Substitutions in a Minibinder Against an ENTH Domain

The surface covered by the binder is a long stretch of the target's helices and an adjoining loop, where aromatic and aliphatic side chains lie among charged ones. The target is an ENTH domain-containing protein from Euteleostomi, and the binder is a helical protein of 90 residues. All structures and binding effects here are computational predictions, with no experimental measurement behind them.

Target sequence: MDLSKMTVSINKAINTQEAAVKEKHARTCILGTHHERGAQTFWAAVNRLPLSSNAVLCWKFCHVFHKLLRDGHPNVLKDSLRYKNELIDMSRMWGHLSDGYGQLCSIYLKLLNTKMDFHTKNPRFPGNLQMTDRQLDEAGENDVNNL

Starting binder: MTPEEFLALIEEQRARRRALGKERGDGGPLPDMIESVEDLFIALDRLTKRLERSGKKMSKTLRRELRKNSEALQEYLKFLYRIEEEEDAR

In silico complex, binder last:
Amino acid sequence: MDLSKMTVSINKAINTQEAAVKEKHARTCILGTHHERGAQTFWAAVNRLPLSSNAVLCWKFCHVFHKLLRDGHPNVLKDSLRYKNELIDMSRMWGHLSDGYGQLCSIYLKLLNTKMDFHTKNPRFPGNLQMTDRQLDEAGENDVNNL
Amino acid sequence: MTPEEFLALIEEQRARRRALGKERGDGGPLPDMIESVEDLFIALDRLTKRLERSGKKMSKTLRRELRKNSEALQEYLKFLYRIEEEEDAR
Repeated sequence: MDLSKMTVSINKAINTQEAAVKEKHARTCILGTHHERGAQTFWAAVNRLPLSSNAVLCWKFCHVFHKLLRDGHPNVLKDSLRYKNELIDMSRMWGHLSDGYGQLCSIYLKLLNTKMDFHTKNPRFPGNLQMTDRQLDEAGENDVNNL
Repeated sequence: MTPEEFLALIEEQRARRRALGKERGDGGPLPDMIESVEDLFIALDRLTKRLERSGKKMSKTLRRELRKNSEALQEYLKFLYRIEEEEDAR
């Protein structure tokens, strides 16, 4: 996959237009994380976006990032942990606004931090929480052994 | 609210959105966000039930984490539903 194609898709998915994120562009972002085995291109593109000054931009970021945590490469989590404090700070900033997309951003950022915390504490569970019967048995055995 | 009661609420809200979704055409951001959070709650609840059925003892820590996250998702969804009702009333 061409990294410039992924960057274009990130910018088309995360923009200021008040419309749903297009699934085509979100899928390209997900596939890109699998090709590079991480989220470096995603964060490089996102770091250029003024997420704190435009609520539509911010909630689209949240929506795409959620899809990456769910369906992207497992290293998306690892590559994202350094940004947790910035996401928490953004959630608090947006939470002081009384209406509109600010409330959506505050809640979504909070959800994403909760999800990252869960997977950090429970690395055996995949981002989409889909497990084979074997994976589930192994997760239960490991939990008992770590009491 | 029990997870079973909340799953029923999710189905009620999905039925409501289906009835209204064509009238709101542009989609907006809220229905997509709500659906994603609903899917996460459903997936977490399914995982919890499969772990309970596995016959393995679940640690106190894992049980607490699953419960905490399930309750947090319920609160997030309740807040999102209130925002959706406010949008619909305009």

Each design makes substitutions in the template, the best binder so far, and is compared with it.

The first design is E65W/K68W/Y76V. The binder's Glu65 forms a salt bridge with target Lys121, and its Lys68 lies near that same positive charge. Its Tyr76 rests against target Ile107, Lys110 and Leu111 and hydrogen-bonds to Thr114. Given these substitutions, the model expects greatly diminished binding, and they are dropped. No reliable bound arrangement emerges, so there are no new contacts to inspect. Losing both a charge pair and a broad aromatic contact is a plausible cause.

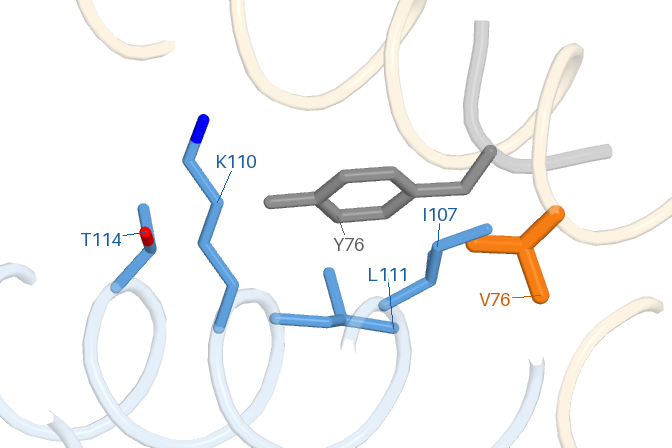
Y76V beside target Ile107, Lys110, Leu111 and Thr114, with the old side chain gray, the new one orange and the target's residues blue. The close-ups each come from a single predicted structure, whose polar contacts are dashed; the discussion ignores those that don't recur across predictions.

The next design is P29L/M33I/S36Y, all in the binder's second helix. Pro29 touches target Trp59 and Tyr101, Met33 touches target Leu104, Ile107 and Tyr108, and Ser36 only grazes target His63, His66 and Tyr108. With these substitutions, the binder is predicted to bind far better, and it becomes the template. Leu29 reaches target Glu18, Ala19, Trp59 and Lys60, while Ile33 sits against target Trp59, His63 and Tyr108. Tyr36 spreads over target His63, His66, Lys67 and Arg70, hydrogen-bonding to the arginine. The helix appears to cover this patch more fully, though no single substitution can be credited.

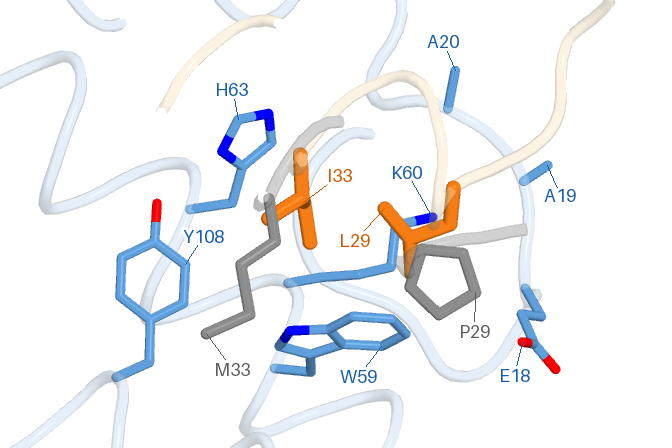
P29L and M33I with target Glu18, Ala19, Trp59, Lys60, His63 and Tyr108.

In L51K/S59R/K68R, the binder's Leu51 starts against target Phe125 and Leu136, its Ser59 hydrogen-bonds through the backbone to target Asp143, and its Lys68 touches target Thr114. The predicted result is a large loss of binding, so the template stands. The binder shifts, with Lys51 just brushing target Asp137 and Arg59 finding no lasting partner, while Arg68 stays by target Thr114. A charged side chain probably suits the nonpolar site at position 51 poorly, and the lost hydrogen bond may add to the cost.

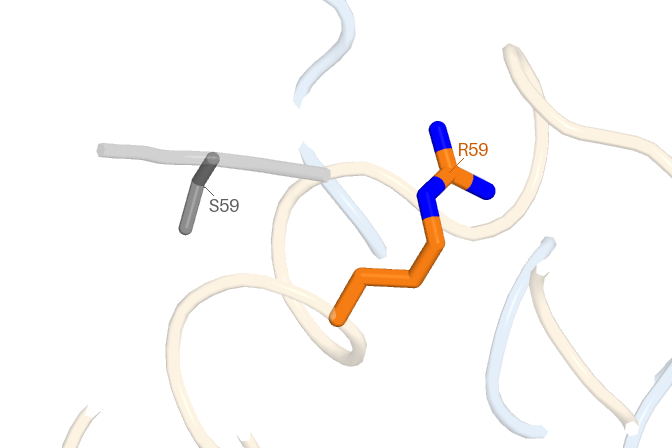
S59R, with the old binder overlaid on the new placement and no target residue near enough to draw.

S59A/E75A/E87D again alters binder Ser59, the partner of target Asp143. The binder's Glu75 grazes target Ile107, and its Glu87 lies near the like charge of target Glu18. Built into the template, these substitutions greatly loosen predicted binding and are discarded. The binder docks differently, with Ala75 against target Asn142 and neither Ala59 nor Asp87 in lasting contact. Both replacements of Ser59 accompany a displaced binder, which suggests an anchoring role without proving one.

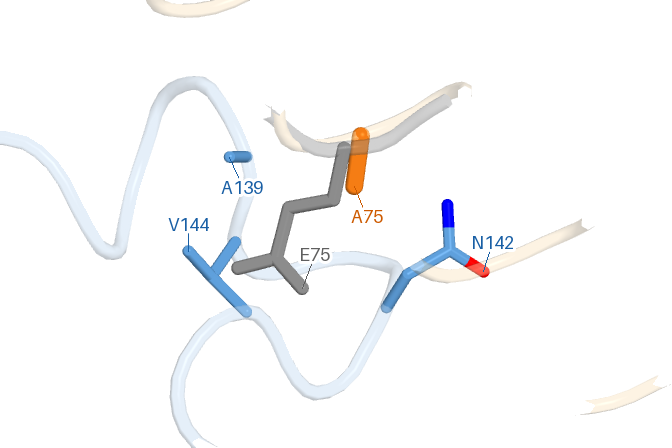
E75A near target Ala139, Asn142 and Val144, with the old binder overlaid on the new placement.

L30A shortens a binder leucine that lies against target Trp59. With it in place, the binder falls far short of the template in predicted binding and is set aside. Ala30 scarcely reaches the tryptophan, and binder Asp32 loses a hydrogen bond to the backbone of target Val21. This lone substitution shows that position 30 matters in the model, probably because a methyl group cannot cover the indole ring as leucine does.

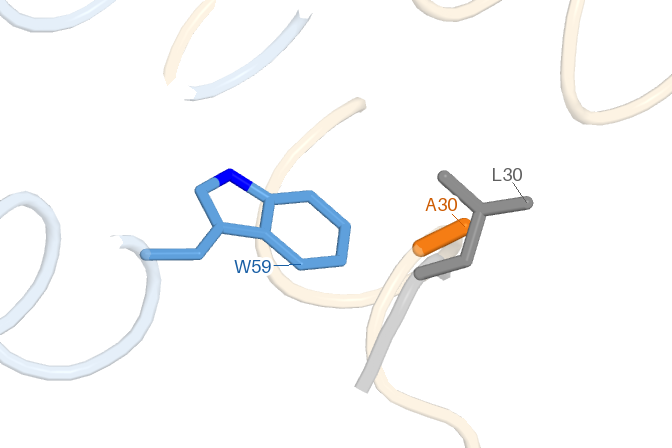
L30A beside target Trp59.

L29S/I33Y/Y36E replaces the binder side chains that cover the target from Glu18 and Trp59 across to Arg70 and Tyr108. Given these substitutions, the model expects essentially unaltered binding, and the template is retained. The binder, however, sits differently. Tyr33 now meets target Thr114, Lys115 and Phe118, Glu36 meets target Thr114, and Ser29 grazes target Phe118. Because the contacts have moved, the tie says little about what the original patch tolerates.

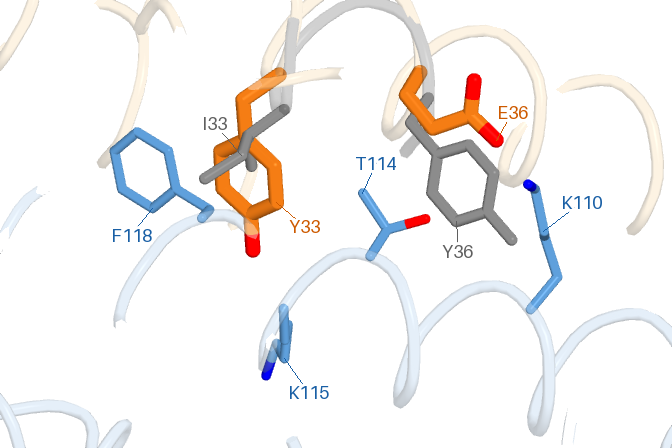
Y36E and I33Y near target Lys110, Thr114, Lys115 and Phe118, with the old binder overlaid on the new placement.

In D32E/Y36N/L44K, the binder's Asp32 starts with hydrogen bonds to target His63 and the Val21 backbone. Its Tyr36 spans target His63, His66, Lys67 and Arg70, and its Leu44 touches target Leu129. With these changes, the binder is predicted to bind much worse, and none is kept. Glu32 touches target His63 without either hydrogen bond. Asn36 hydrogen-bonds to target His66 but no longer reaches Lys67 or Arg70, and Lys44 remains against target Leu129. Reduced coverage and a charge beside a leucine may both contribute.

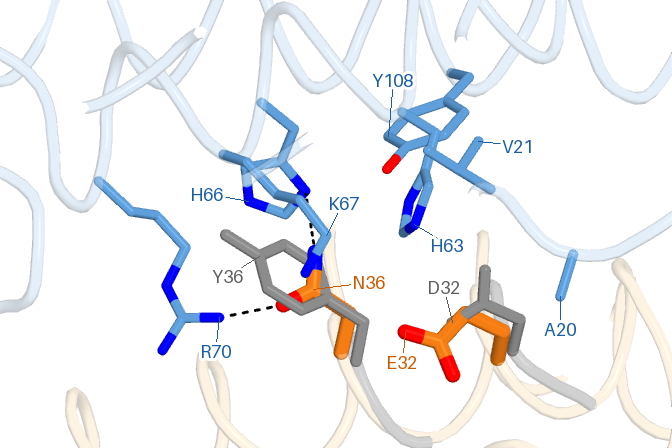
Y36N and D32E with target Ala20, Val21, His63, His66, Lys67 and Arg70.

L30V/Y76M changes the binder's Leu30, on target Trp59, and its Tyr76. In this template the tyrosine lies among target Leu104, Ile107, Tyr108 and Leu111, hydrogen-bonding to Trp59 and the Leu104 backbone. The prediction is a loss of binding, and the template stays. Val30 makes no lasting contact, while Met76 touches target Trp59, Ile107 and Tyr108 without the hydrogen bonds. Valine, like alanine, seems too short at position 30, although the methionine may share the blame.

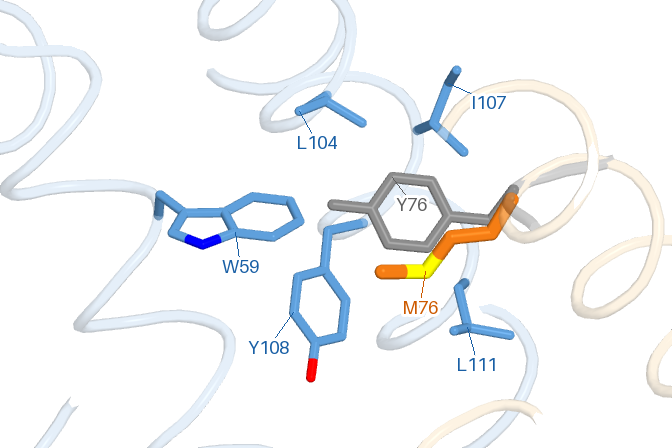
Y76M among target Trp59, Leu104, Ile107, Tyr108 and Leu111.

I33M/G55P/E65A alters binder Ile33, which touches target Trp59, His63 and Tyr108, and binder Gly55, a loop residue with no regular partner. It also removes binder Glu65, which lies on target Phe118 and pairs with Lys121. Introduced into the template, the set sharply weakens predicted binding and is dropped. Met33 loses target Tyr108, Ala65 keeps target Phe118 but has no salt bridge, and Pro55 stays clear of the target. Either loss could matter, as could proline's restriction of the loop backbone.

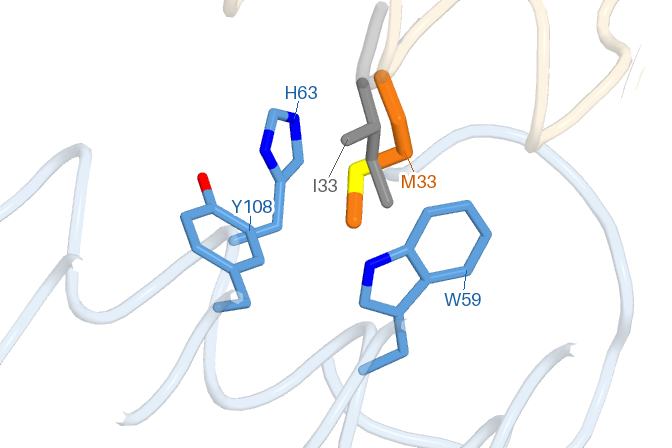
I33M with target Trp59, His63 and Tyr108.

E87R reverses a charge in the binder's third helix, where Glu87 lies near target Glu18. With it in place, the binder outperforms the template in predicted binding and replaces it. Arg87 forms a salt bridge with target Glu18 and a hydrogen bond to Tyr101. Turning repulsion into attraction is the likely reason. Binder Asp32 loses its hydrogen bonds here too, so they appear dispensable and are a weak explanation for the earlier losses.

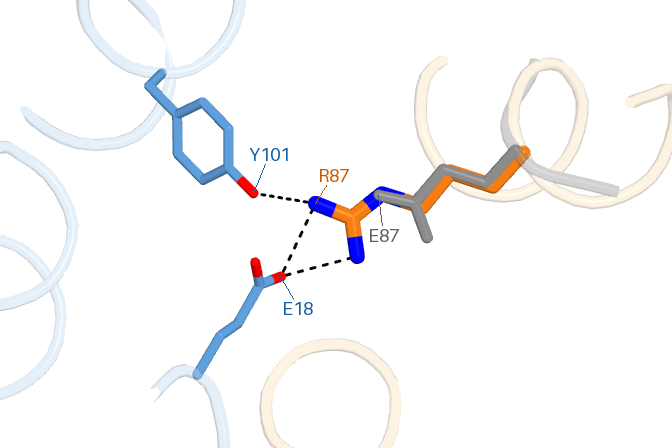
E87R with target Glu18 and Tyr101.

L29K/L62M changes two binder leucines. Leu29 touches target Glu18, Ala19, Trp59 and Lys60, and Leu62 touches target Phe125 and Asp143. Given this pair, the model expects much poorer binding, and the template is unchanged. The complex is too uncertain for its contacts to be read. A lysine beside the target's Trp59 and Lys60 might be unwelcome, but its effect cannot be separated from the methionine's.

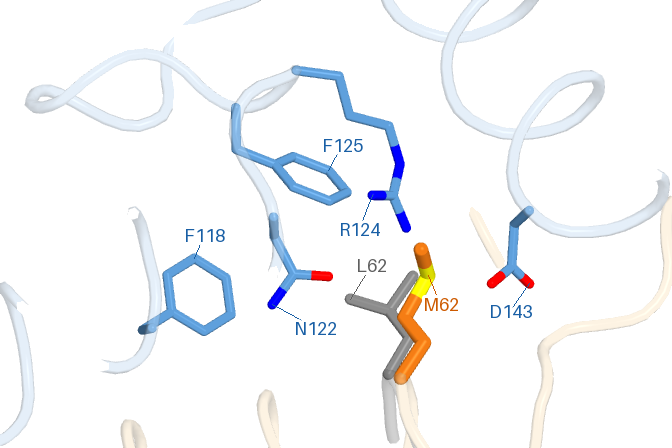
L62M near target Phe118, Asn122, Arg124, Phe125 and Asp143.

I33Y/Y36E/Y76F revisits binder Ile33, by target Trp59, His63 and Tyr108, and binder Tyr36, by target His63, His66, Lys67 and Arg70. It also removes the hydroxyl from binder Tyr76, which hydrogen-bonds to target Trp59 and Leu104. The resulting binder is expected to bind far worse and is not kept. Tyr33 retains its neighbors, and Phe76 keeps the nonpolar contacts without the hydrogen bonds. Glu36 forms salt bridges with target Lys67 and Arg70 but leaves the histidines. The new charge pairs apparently fail to offset what the combination gives up.

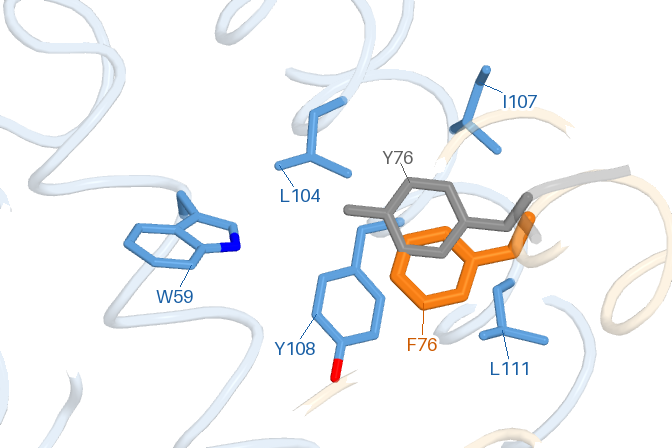
Y76F among target Trp59, Leu104, Ile107, Tyr108 and Leu111.

In L44R/L47I/I83M, the binder's Leu44 starts against target Leu129, its Leu47 against target Phe125, Leu129 and Met131, and its Ile83 at the edge of target Leu104. The predicted effect on binding is a loss, so the template remains. Arg44 still touches target Leu129 but brings a positive charge near Lys115. Ile47 exchanges target Phe125 and Met131 for Leu136, and Met83 settles against target Gly100 and Leu104. Repulsion at position 44 and a poorer fit at 47 are both plausible causes.

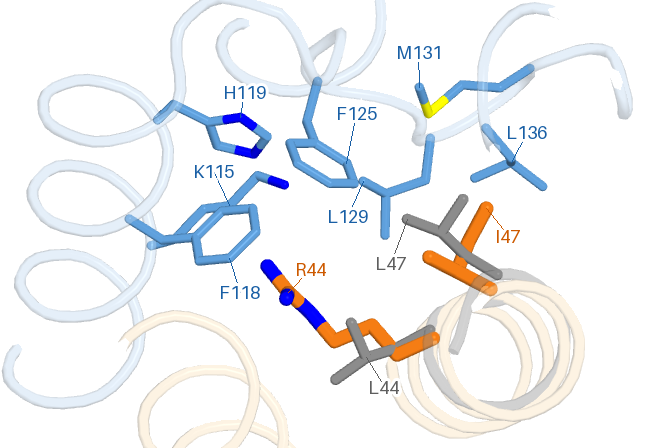
L47I and L44R with target Lys115, Phe125, Leu129, Met131 and Leu136.

L40E/F79L changes binder Leu40, which touches target His66, and binder Phe79, which touches target Gln103, Leu104 and Ile107. Engineered into the template, the pair tightens predicted binding and is carried forward. Glu40 hydrogen-bonds to target His66 and forms salt bridges with Arg70 and Lys115, while Leu79 keeps the phenylalanine's neighbors. An acid between basic side chains is the likelier source of the gain, though it is not tested alone.

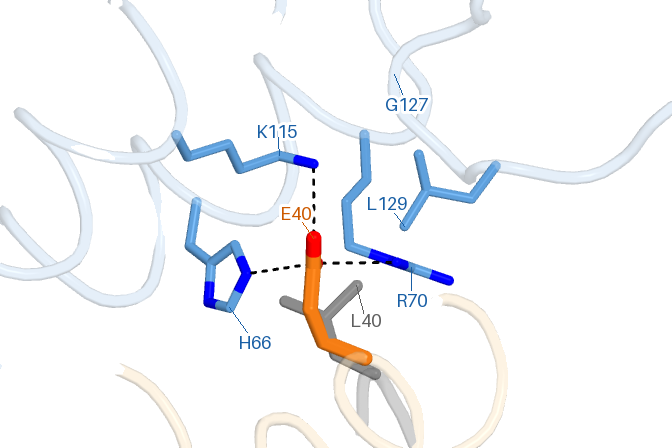
L40E with target His66, Arg70 and Lys115.

Y36L/K68R replaces binder Tyr36, across target His63, His66, Lys67 and Arg70, and binder Lys68, on target Thr114 and near Lys121. With these in place, the binder roughly matches the template in predicted binding and is not adopted. Leu36 keeps only the target's histidines. Arg68 adds a salt bridge to target Asp117 while remaining near Lys121. The effects may cancel, or covering the histidines may be most of what position 36 supplies.

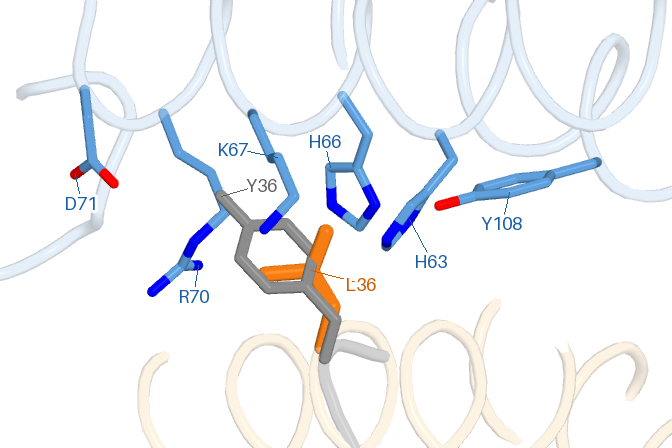
Y36L with target His63, His66, Lys67 and Arg70.

K56D/Y76H/I83F alters binder Lys56, which touches target Gly140 and pairs with Glu141, and binder Ile83, on target Gly100 and Leu104. It also replaces binder Tyr76, hydrogen-bonded to target Trp59 and Leu104. Given these substitutions, the model expects little change in binding, and the template stands. Asp56 loses the salt bridge, His76 keeps target Ile107, Tyr108 and Leu111 without the hydrogen bonds, and Phe83 adds target Tyr101. That added contact may compensate, but the tyrosine's hydrogen bonds do not seem essential.

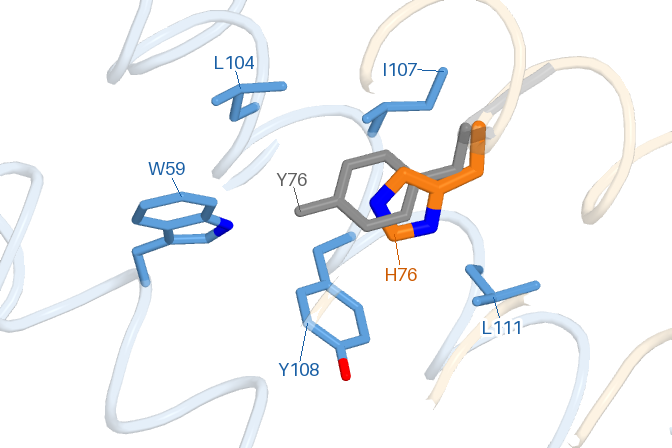
Y76H among target Trp59, Leu104, Ile107, Tyr108 and Leu111.

L79P places proline in the binder's third helix, where Leu79 touches target Gln103, Leu104 and Ile107. With it, the binder is predicted to bind about as well as before, and the template is kept. Pro79 only brushes target Ile107. Proline usually disturbs a helix, and the contacts do not explain its tolerance here, though this position may simply contribute little.

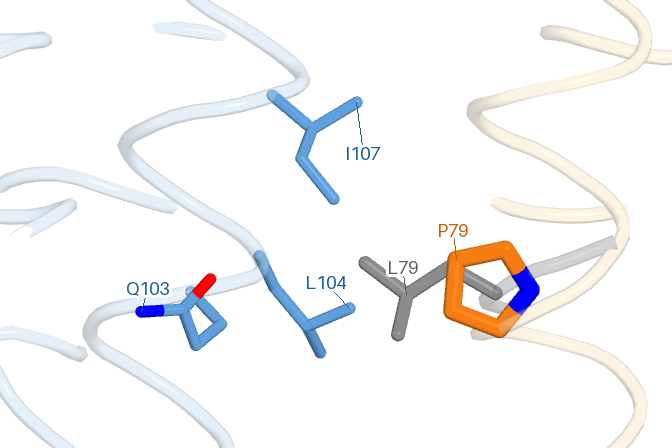
L79P beside target Gln103, Leu104 and Ile107.

The best design overall carries P29L/M33I/S36Y/L40E/F79L/E87R. Its predicted binding is far better than that of the starting binder, and its interface is modelled with confidence.

Final binder: MTPEEFLALIEEQRARRRALGKERGDGGLLPDIIEYVEDEFIALDRLTKRLERSGKKMSKTLRRELRKNSEALQEYLKLLYRIEEERDAR

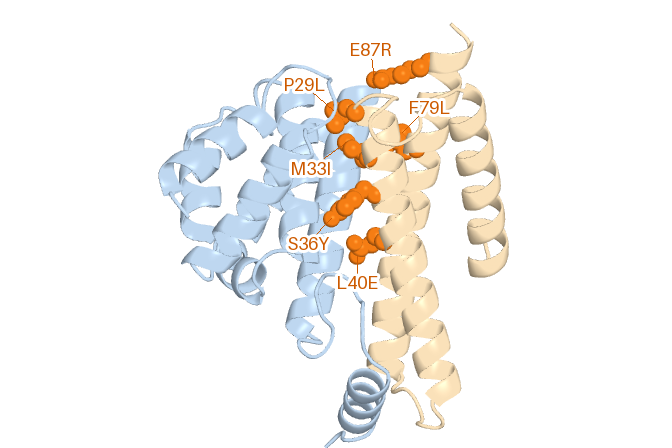
The final complex, with the target pale blue, the binder pale orange and the side chains that differ from the start as orange spheres.

The predictions favor a binder that covers the target's nonpolar patches and complements the charges around them. Binder Leu29, Leu30 and Ile33 enclose target Trp59, with the most direct evidence for leucine at 30. Position 36 suits a side chain such as tyrosine or leucine that covers target His63 and His66. A ring at 76, tyrosine in the best design, lies against target Ile107, Tyr108 and Leu111. Binder leucines 44, 47, 51 and 62 cover the patch formed by target Phe125, Leu129 and Leu136, and binder Ser59 holds target Asp143.

Among the charges, the predictions favor arginine at binder position 87 opposite target Glu18. Less directly, they favor glutamate at 40 between target Arg70 and Lys115, and at 65 beside target Lys121. Position 79 appears permissive. They argue against shortening binder Leu30 and, on the evidence of combined substitutions only, against replacing binder Ser59, putting valine at 76, or placing positive charges at 29, 44 or 51.